Reviewing nanobody variants against a KTSC domain-containing protein

The target is a KTSC domain-containing protein from unclassified Acidobacteriota.

Target sequence: MTAATPAHVEYVGFRATVTRREYTLRVRQGVDAEDFTLVIPNEAFLAHRARYQDAPEICYLKLQRELAASPGTRPARLLSVTDQDLEEYRVAHAPKSPGRAKTPPSQAPPAR

Starting nanobody, numbered sequentially rather than by an antibody scheme: EVQLVESGGGLVQAGGSLRLSCVASGIIGSDNTMAWYRQPPGNERDWVATIGPIGTLYADSVKGRFTVSRDNAKNTLYLQMNSLEPEDTATYYCWDSRNKIWGQGTLVTVSS

Here is the predicted structure of the unmutated complex.
């Protein structure tokens, strides 16, 4: 039995449509490769809820949560980055975020 | 209580290399996600690189030049920066997703 091969992610690229950007991340594990599409609506960028330069990391973090939430099962190949995902990213990474406003130590399991 | 301390910043000539370290005061764990960010003078913080259980990801502006890694025995996150350009001048911060904390930052100045 082969020892468990660590998964690793490659950012393949994105495609823009009139309503959304679709980011492709490829997960490789051993000889298997699987593409996941993560969707961010154009409005999120226009409304400054996300920056284009952050989108690959936003998508990486979303995919990581989905994979961790379902050990041993496949998450959906098409995933939507939600407003909650974007807000969590902004709050965690805001340059002028008030430090005292972030008090909760732990959270409920991630949303489905 | 986990704290993050970056070190290794300094003045370097364009084309040079520098290695940043981020030491955690508590156990980080190999399944934790950590990242490097940078804030150029007078500008917003920009994402640089992420390392987590599903692999590593890099901003397009640093891909091929920067390498993120970690040493779990030393509770240390590293950023190897090669082929430095003046545009890489910034304060570099490490970030830990589990505890949602930032380090204090380390200044990198790249001169022409």
């Amino acid at each position: 039995m082969t020892a468990a091969t660590p998964a690793h992610v490659e950012y393949v690229g994105f495609r823009a449509t009139v309503t959304r950007r679709e980011y492709t991340l490829r997960v490789r594990q051993g000889v298997d490769a699987e593409d996941f599409t993560l969707v961010i609506p154009n409005e999120a960028f226009l409304a400054h809820r996300a920056r284009y330069q952050d989108a690959p990391e936003i998508c990486y973090l979303k995919l990581q949560r989905e994979l961790a939430a379902s050990p041993g099962t496949r998450p959906a190949r098409l995933l939507s980055v939600t407003d909650q995902d974007l807000e969590e990213y902004r709050v965690a990474h805001a340059p002028k975020s008030p430090g005292r406003a972030k008090t909760p130590p732990s959270q409920a399991p991630p949303a489905r | 209580e986990v704290q993050l301390v970056e070190s290794g910043g300094g003045l370097v000539q364009a084309g040079g290399s520098l290695r940043l370290s981020c030491v955690a005061s508590g156990i980080i764990g190999s399944d934790n996600t950590m990242a490097w960010y940078r804030q150029p003078p007078g500008n917003e913080r920009d994402w640089v690189a992420t390392i987590g259980p599903i692999g590593t990801l890099y901003a397009d502006s640093v891909k091929g030049r920067f390498t993120v890694s970690r040493d779990n025995a030393k509770n240390t996150l590293y950023l190897q920066m090669n082929s430095l350009e003046p545009e890489d001048t910034a304060t570099y911060y490490c970030w830990d997703s589990r505890n949602k904390i930032w380090g204090q930052g380390t200044l990198v100045t790249v001169s022409s």

All structures and effects described here come from computation, and none has been measured in an experiment.

The first variant combines Thr33Ile in the binder's CDR1 with Ile51Val and Gly55Ser in CDR2, and ranks far lower than the starting design, which remains the parent. In the parent, Thr33 hydrogen-bonds to target Gln64, the Gly55 backbone bonds to target Tyr60, and Ile51 only grazes that tyrosine. The variant cannot be placed reliably on the target. Isoleucine lacks threonine's hydroxyl and serine may crowd the loop, but no single swap can be blamed.

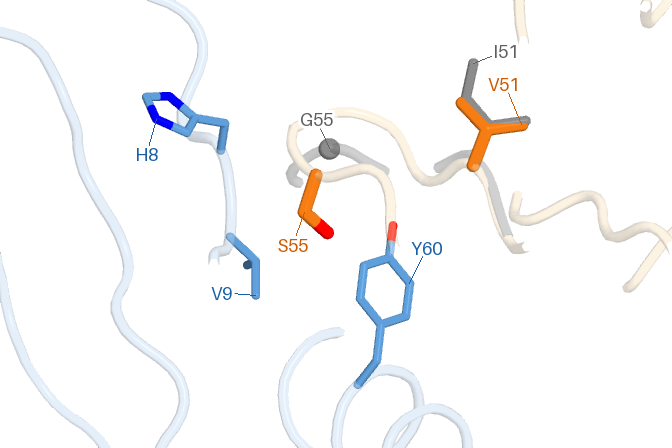
Gly55Ser and Ile51Val overlaid on the parent's pose, with old side chains gray, new ones orange, and target His8, Val9 and Tyr60 blue. Throughout, dashed lines are the polar contacts of just the one model drawn; a bond that most other predictions lack is treated as absent in the text.

With Gly52Pro, Pro53Glu and Leu57Met, all in CDR2, predicted binding is much weaker. The parent's Gly52 backbone hydrogen-bonds to target Tyr60, Pro53 rests against target Gln64, and Leu57 lies among target Tyr11, Pro56 and Tyr60. No dependable complex emerges. Proline restricts the backbone and has no amide hydrogen, making position 52 one plausible cause.

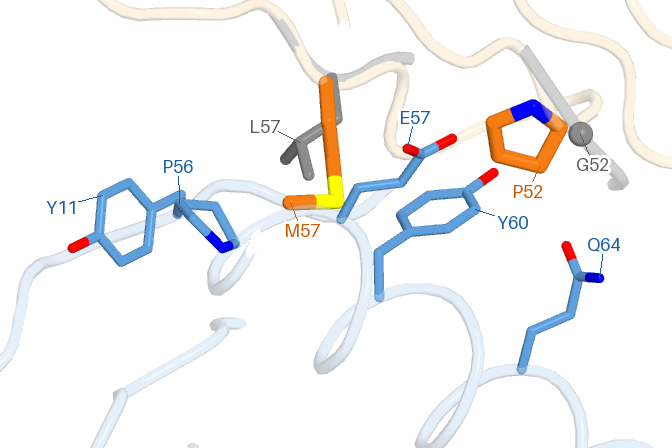
Leu57Met and Gly52Pro overlaid on the parent's pose, near target Tyr11, Pro56, Tyr60 and Gln64.

Pairing Thr50Lys with Leu57Gln sends computed binding sharply down and leaves the binding mode uncertain. Thr50, in CDR2, normally hydrogen-bonds to target Glu57 and touches target Tyr60. Lysine complements the glutamate's charge but may be too long, while glutamine brings a polar amide into leucine's largely hydrophobic site.

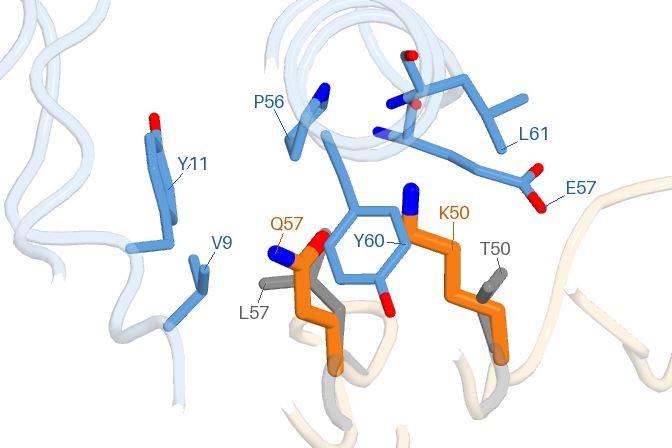
Leu57Gln and Thr50Lys overlaid on the parent's pose, near target Tyr11, Glu57 and Tyr60.

Ile54Thr, alone in CDR2, is predicted to destabilize the complex severely. Ile54 makes a backbone hydrogen bond with target Val9 and nestles among target Val9, Tyr60, Gln64 and Leu67. The variant gives no trustworthy structure, but threonine is smaller and more polar, which suggests that this patch needs hydrophobic cover.

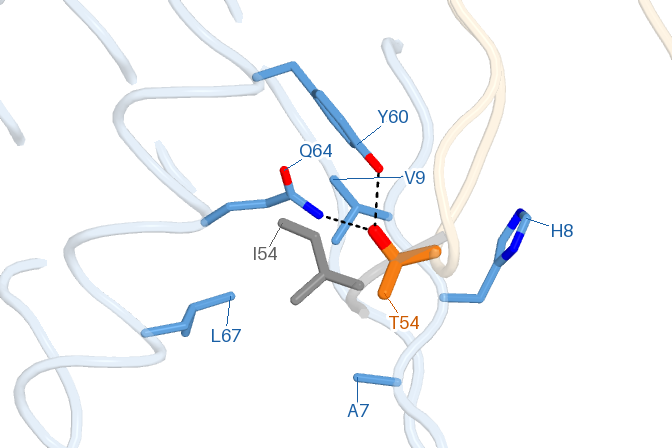
Ile54Thr beside target Val9, Tyr60, Gln64 and Leu67.

A variant carrying Pro53Ala in CDR2 with Arg98Lys and Asn99Arg in CDR3 ranks higher and becomes the parent. Where Pro53 leaned on target Gln64, Ala53 forms a backbone hydrogen bond to it, possibly because replacing proline frees an amide hydrogen. Neither CDR3 position holds a lasting target contact before or after. The new bond is an appealing explanation, although the swaps are not separated.

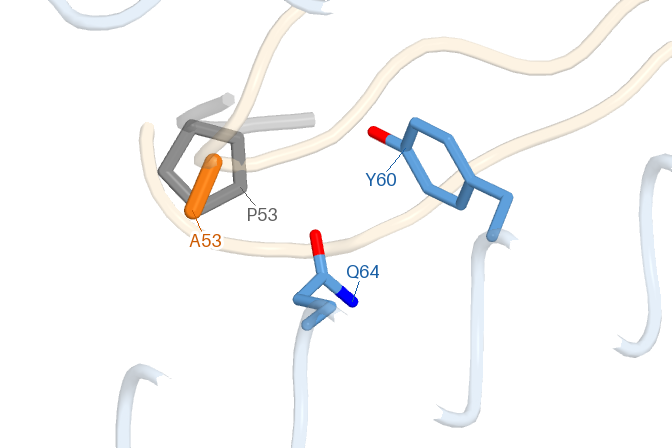
Pro53Ala beside target Tyr60 and Gln64.

Leu57Ala makes predicted binding far weaker. Alanine probably cannot reach across target Tyr11, Pro56 and Tyr60 as leucine does, and this one truncation is enough to leave the nanobody without a reliable placement.

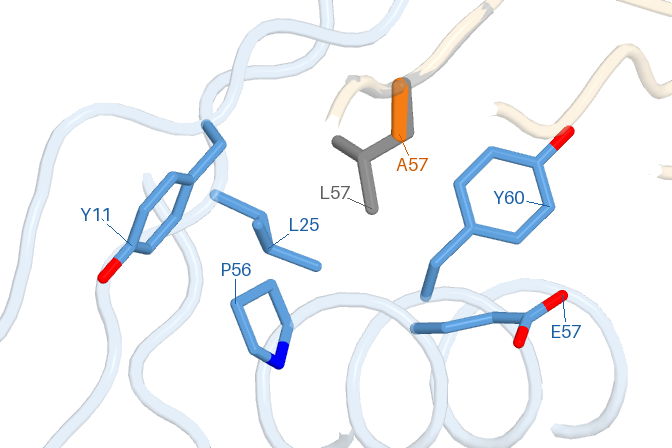
Leu57Ala overlaid on the parent's pose, near target Tyr11, Pro56 and Tyr60.

Ala53Arg leaves computed binding essentially unchanged and is not kept. Arginine preserves the backbone bond to target Gln64, though the binder's Ile54 loses touch with target Leu67. That such different side chains perform alike suggests that the backbone matters most here.

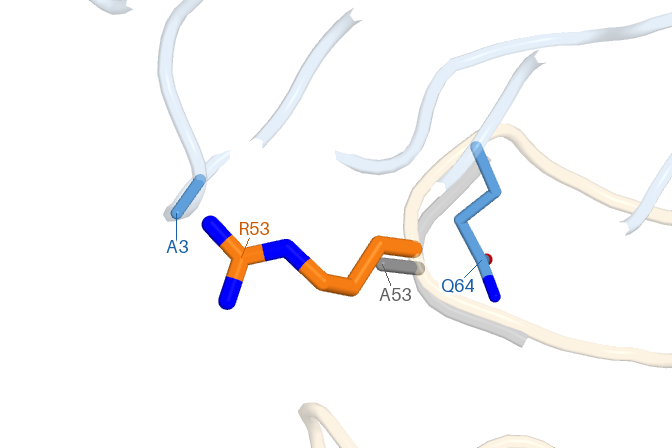
Ala53Arg with target Ala3 and Gln64.

Together, Thr33Ser, Gly52Pro and Leu57Ala rank far below the parent. They alter residues that hydrogen-bond to target Gln64 and Tyr60 and cover the patch around target Pro56, and no credible complex results. Leu57Ala is already very damaging alone, so little can be learned about the other two.

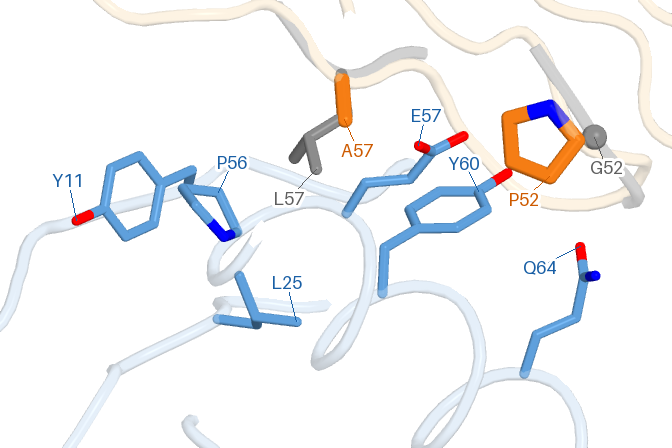
Leu57Ala and Gly52Pro overlaid on the parent's pose, near target Tyr11, Pro56, Tyr60 and Gln64.

Thr33Tyr with Gly55Trp is predicted to destabilize the complex greatly. Two small residues that hydrogen-bond to target Gln64 and Tyr60, respectively, give way to large aromatics. Crowding against the target helix seems likely, but the modelled arrangement is too uncertain to show it.

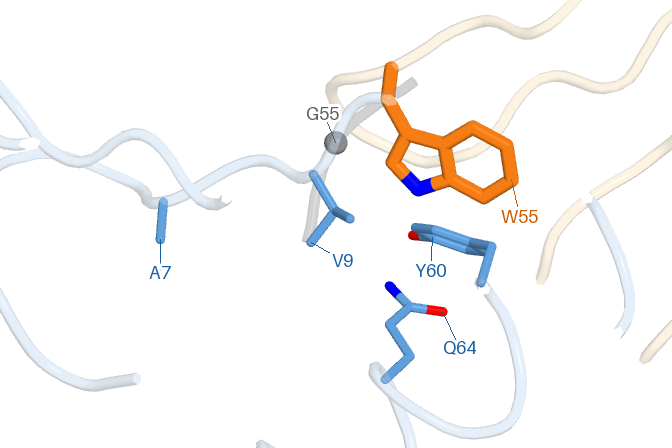
Gly55Trp with target Ala7, Val9, Tyr60 and Gln64.

Leu57Val ranks about level with the parent, and leucine stays. Valine keeps the contacts with target Tyr11 and Tyr60 while giving up target Pro56. Set beside the alanine result, this implies that a branched hydrophobic side chain reaching both tyrosines is sufficient.

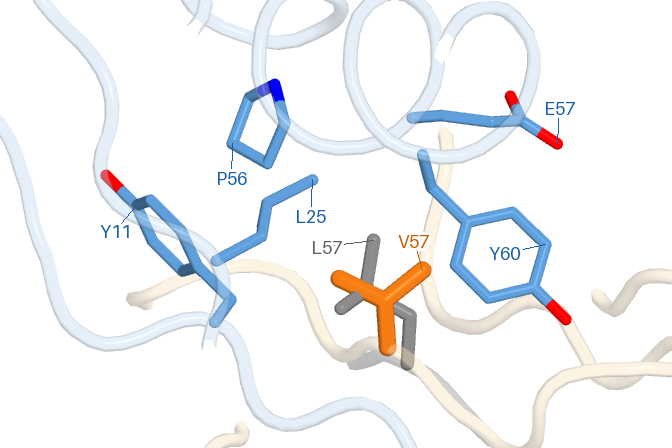
Leu57Val beside target Tyr11, Pro56 and Tyr60.

With Ser97Leu in CDR3, computed binding goes up, and this variant becomes the parent. Serine has no persistent partner, whereas leucine brushes target Leu61 and Ala92. Elsewhere, binder Ala53 settles against target Gln64, and binder Leu57 reaches target Val9 and Glu10. In exchange, the binder loses Asp46's salt bridge to target Arg51, Trp47's hydrogen bond to target Glu57, and Ile54's packing against target Val9. The gain may reflect this wider adjustment as well as the added nonpolar surface.

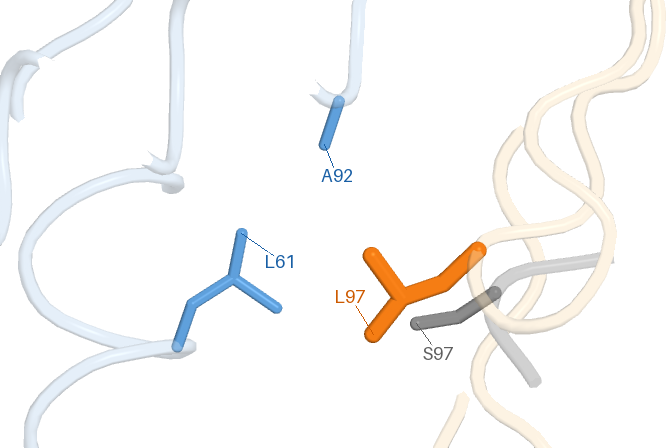
Ser97Leu with target Leu61 and Ala92.

Asn32Asp in CDR1 and Trp95Leu in CDR3 are together predicted to stabilize the complex, and both carry forward. Position 32 has no stable target contact in either form. Trp95 lies against target Ala92 and His93 and hydrogen-bonds to the Ala92 backbone, while Leu95 retains only the histidine contact. However, binder Leu97 now meets target His93, binder Lys100 meets target Val91, and binder Trp102 bonds to the backbone of target Ala94, though binder Ala53 loses its packing against target Gln64. The smaller leucine may let its neighbours approach, but a contribution from the new negative charge cannot be excluded.

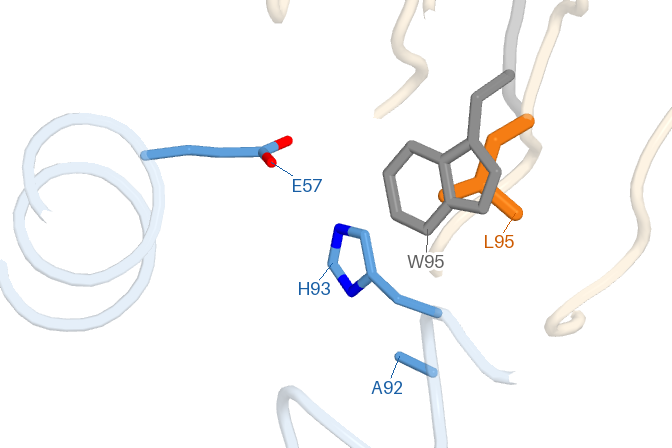
Trp95Leu beside target Glu57, Ala92 and His93.

Combining Ala53Pro, Ile54Val and Leu97Ile gives weaker predicted binding, so the parent stands. Proline trades the backbone bond to target Gln64 for simple contact. Val54 still meets target Tyr60 and Gln64 but exchanges target Leu63 for Leu67, and Ile97 keeps target His93 while exchanging target Ala92 for Leu61. The lost bond fits the earlier gain when proline was removed, although neither comparison isolates it.

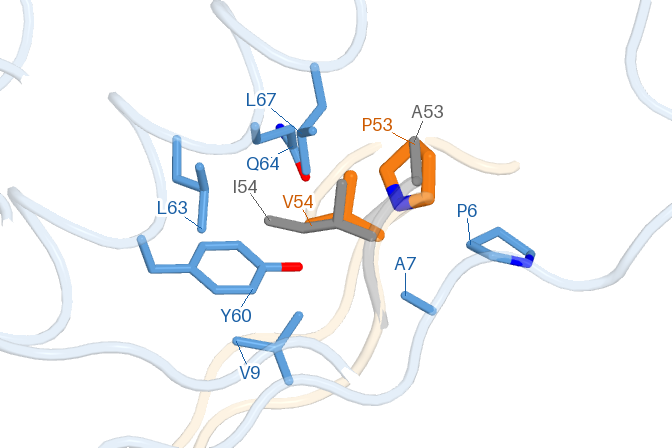
Ile54Val and Ala53Pro with target Tyr60, Leu63, Gln64 and Leu67.

Gly52Leu on its own drives computed binding far down. Glycine's backbone bonds to target Tyr60, and with leucine no convincing complex is found. The loop probably needs either the close approach or the backbone angles that glycine allows.

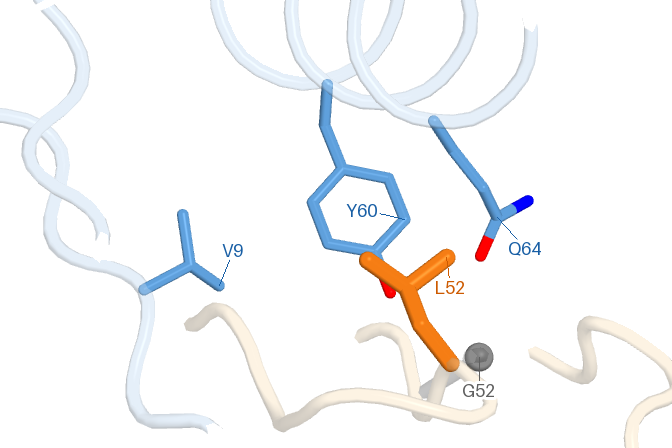
Gly52Leu overlaid on the parent's pose, near target Val9, Tyr60 and Gln64.

The variant with Thr50His, Gly52Ile and Gly55Tyr ranks far lower. All three original residues contact target Tyr60, and Thr50 also hydrogen-bonds to target Glu57. The new contacts cannot be assigned with confidence, but added bulk around the tyrosine is a likely problem, consistent with Gly52Leu.

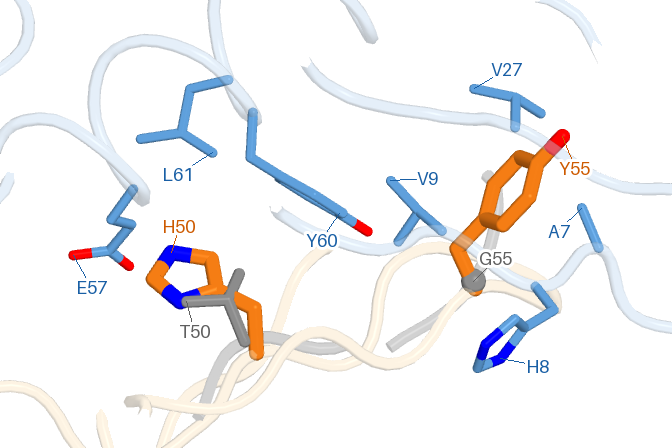
Gly55Tyr and Thr50His overlaid on the parent's pose, near target Val9, Glu57 and Tyr60.

With Leu57Ser, Leu97Phe and Lys100Arg, predicted binding is much weaker and the docking is unresolved. The parent's Leu57 spans target Val9, Glu10, Tyr11, Pro56 and Tyr60, while its Leu97 and Lys100 together cover target Val91 through His93. A small, polar serine at 57 could explain the drop, given the alanine result, so the CDR3 swaps cannot be judged individually.

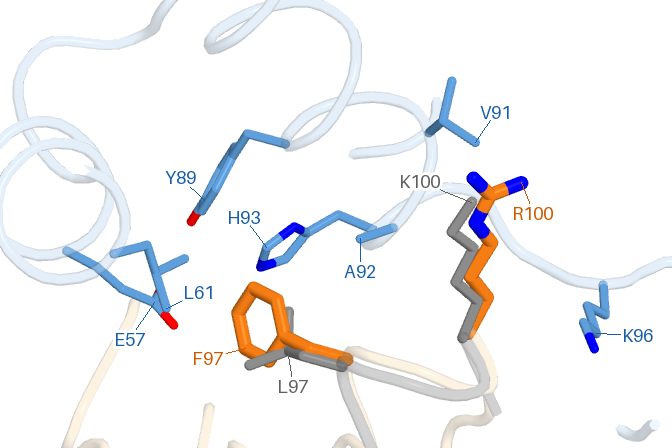
Leu97Phe and Lys100Arg with target Leu61, Val91, Ala92 and His93.

The best design overall carries Asn32Asp, Pro53Ala, Trp95Leu, Ser97Leu, Arg98Lys and Asn99Arg. It ranks far higher than the start, and its interface is predicted with confidence.

Final sequence: EVQLVESGGGLVQAGGSLRLSCVASGIIGSDDTMAWYRQPPGNERDWVATIGAIGTLYADSVKGRFTVSRDNAKNTLYLQMNSLEPEDTATYYCLDLKRKIWGQGTLVTVSS

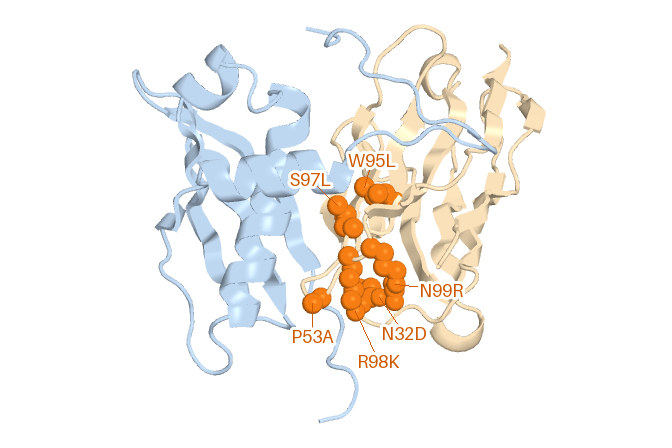
The whole final complex, with the target pale blue, the binder pale orange and side chains that differ from the start as orange spheres.

The predictions favor a binder whose CDR2 fits closely around target Tyr60 and Gln64. That means glycine at 52, a residue at 53 whose backbone can hydrogen-bond, such as alanine or arginine, hydrophobic isoleucine at 54, and leucine or valine at 57. Thr33, Thr50 and Gly55 supply hydrogen bonds and appear worth keeping, though they are changed only in combinations. In CDR3, the predictions favor leucine at 97 and, in the company of Asp32, at 95, both against target His93.

The framework also carries the modelled interface, although no swap probes it. Binder Tyr37 hydrogen-bonds to target Glu57, Tyr89 and His93, binder Trp47 and Trp102 provide aromatic packing, and binder Glu44 and Lys63 form salt bridges with target Arg51 and Glu10, respectively. The clearest things to avoid are bulk at binder position 52, a small polar residue at 54 and a very short side chain at 57, with less direct evidence against proline at 53 and large residues at 33, 50 and 55.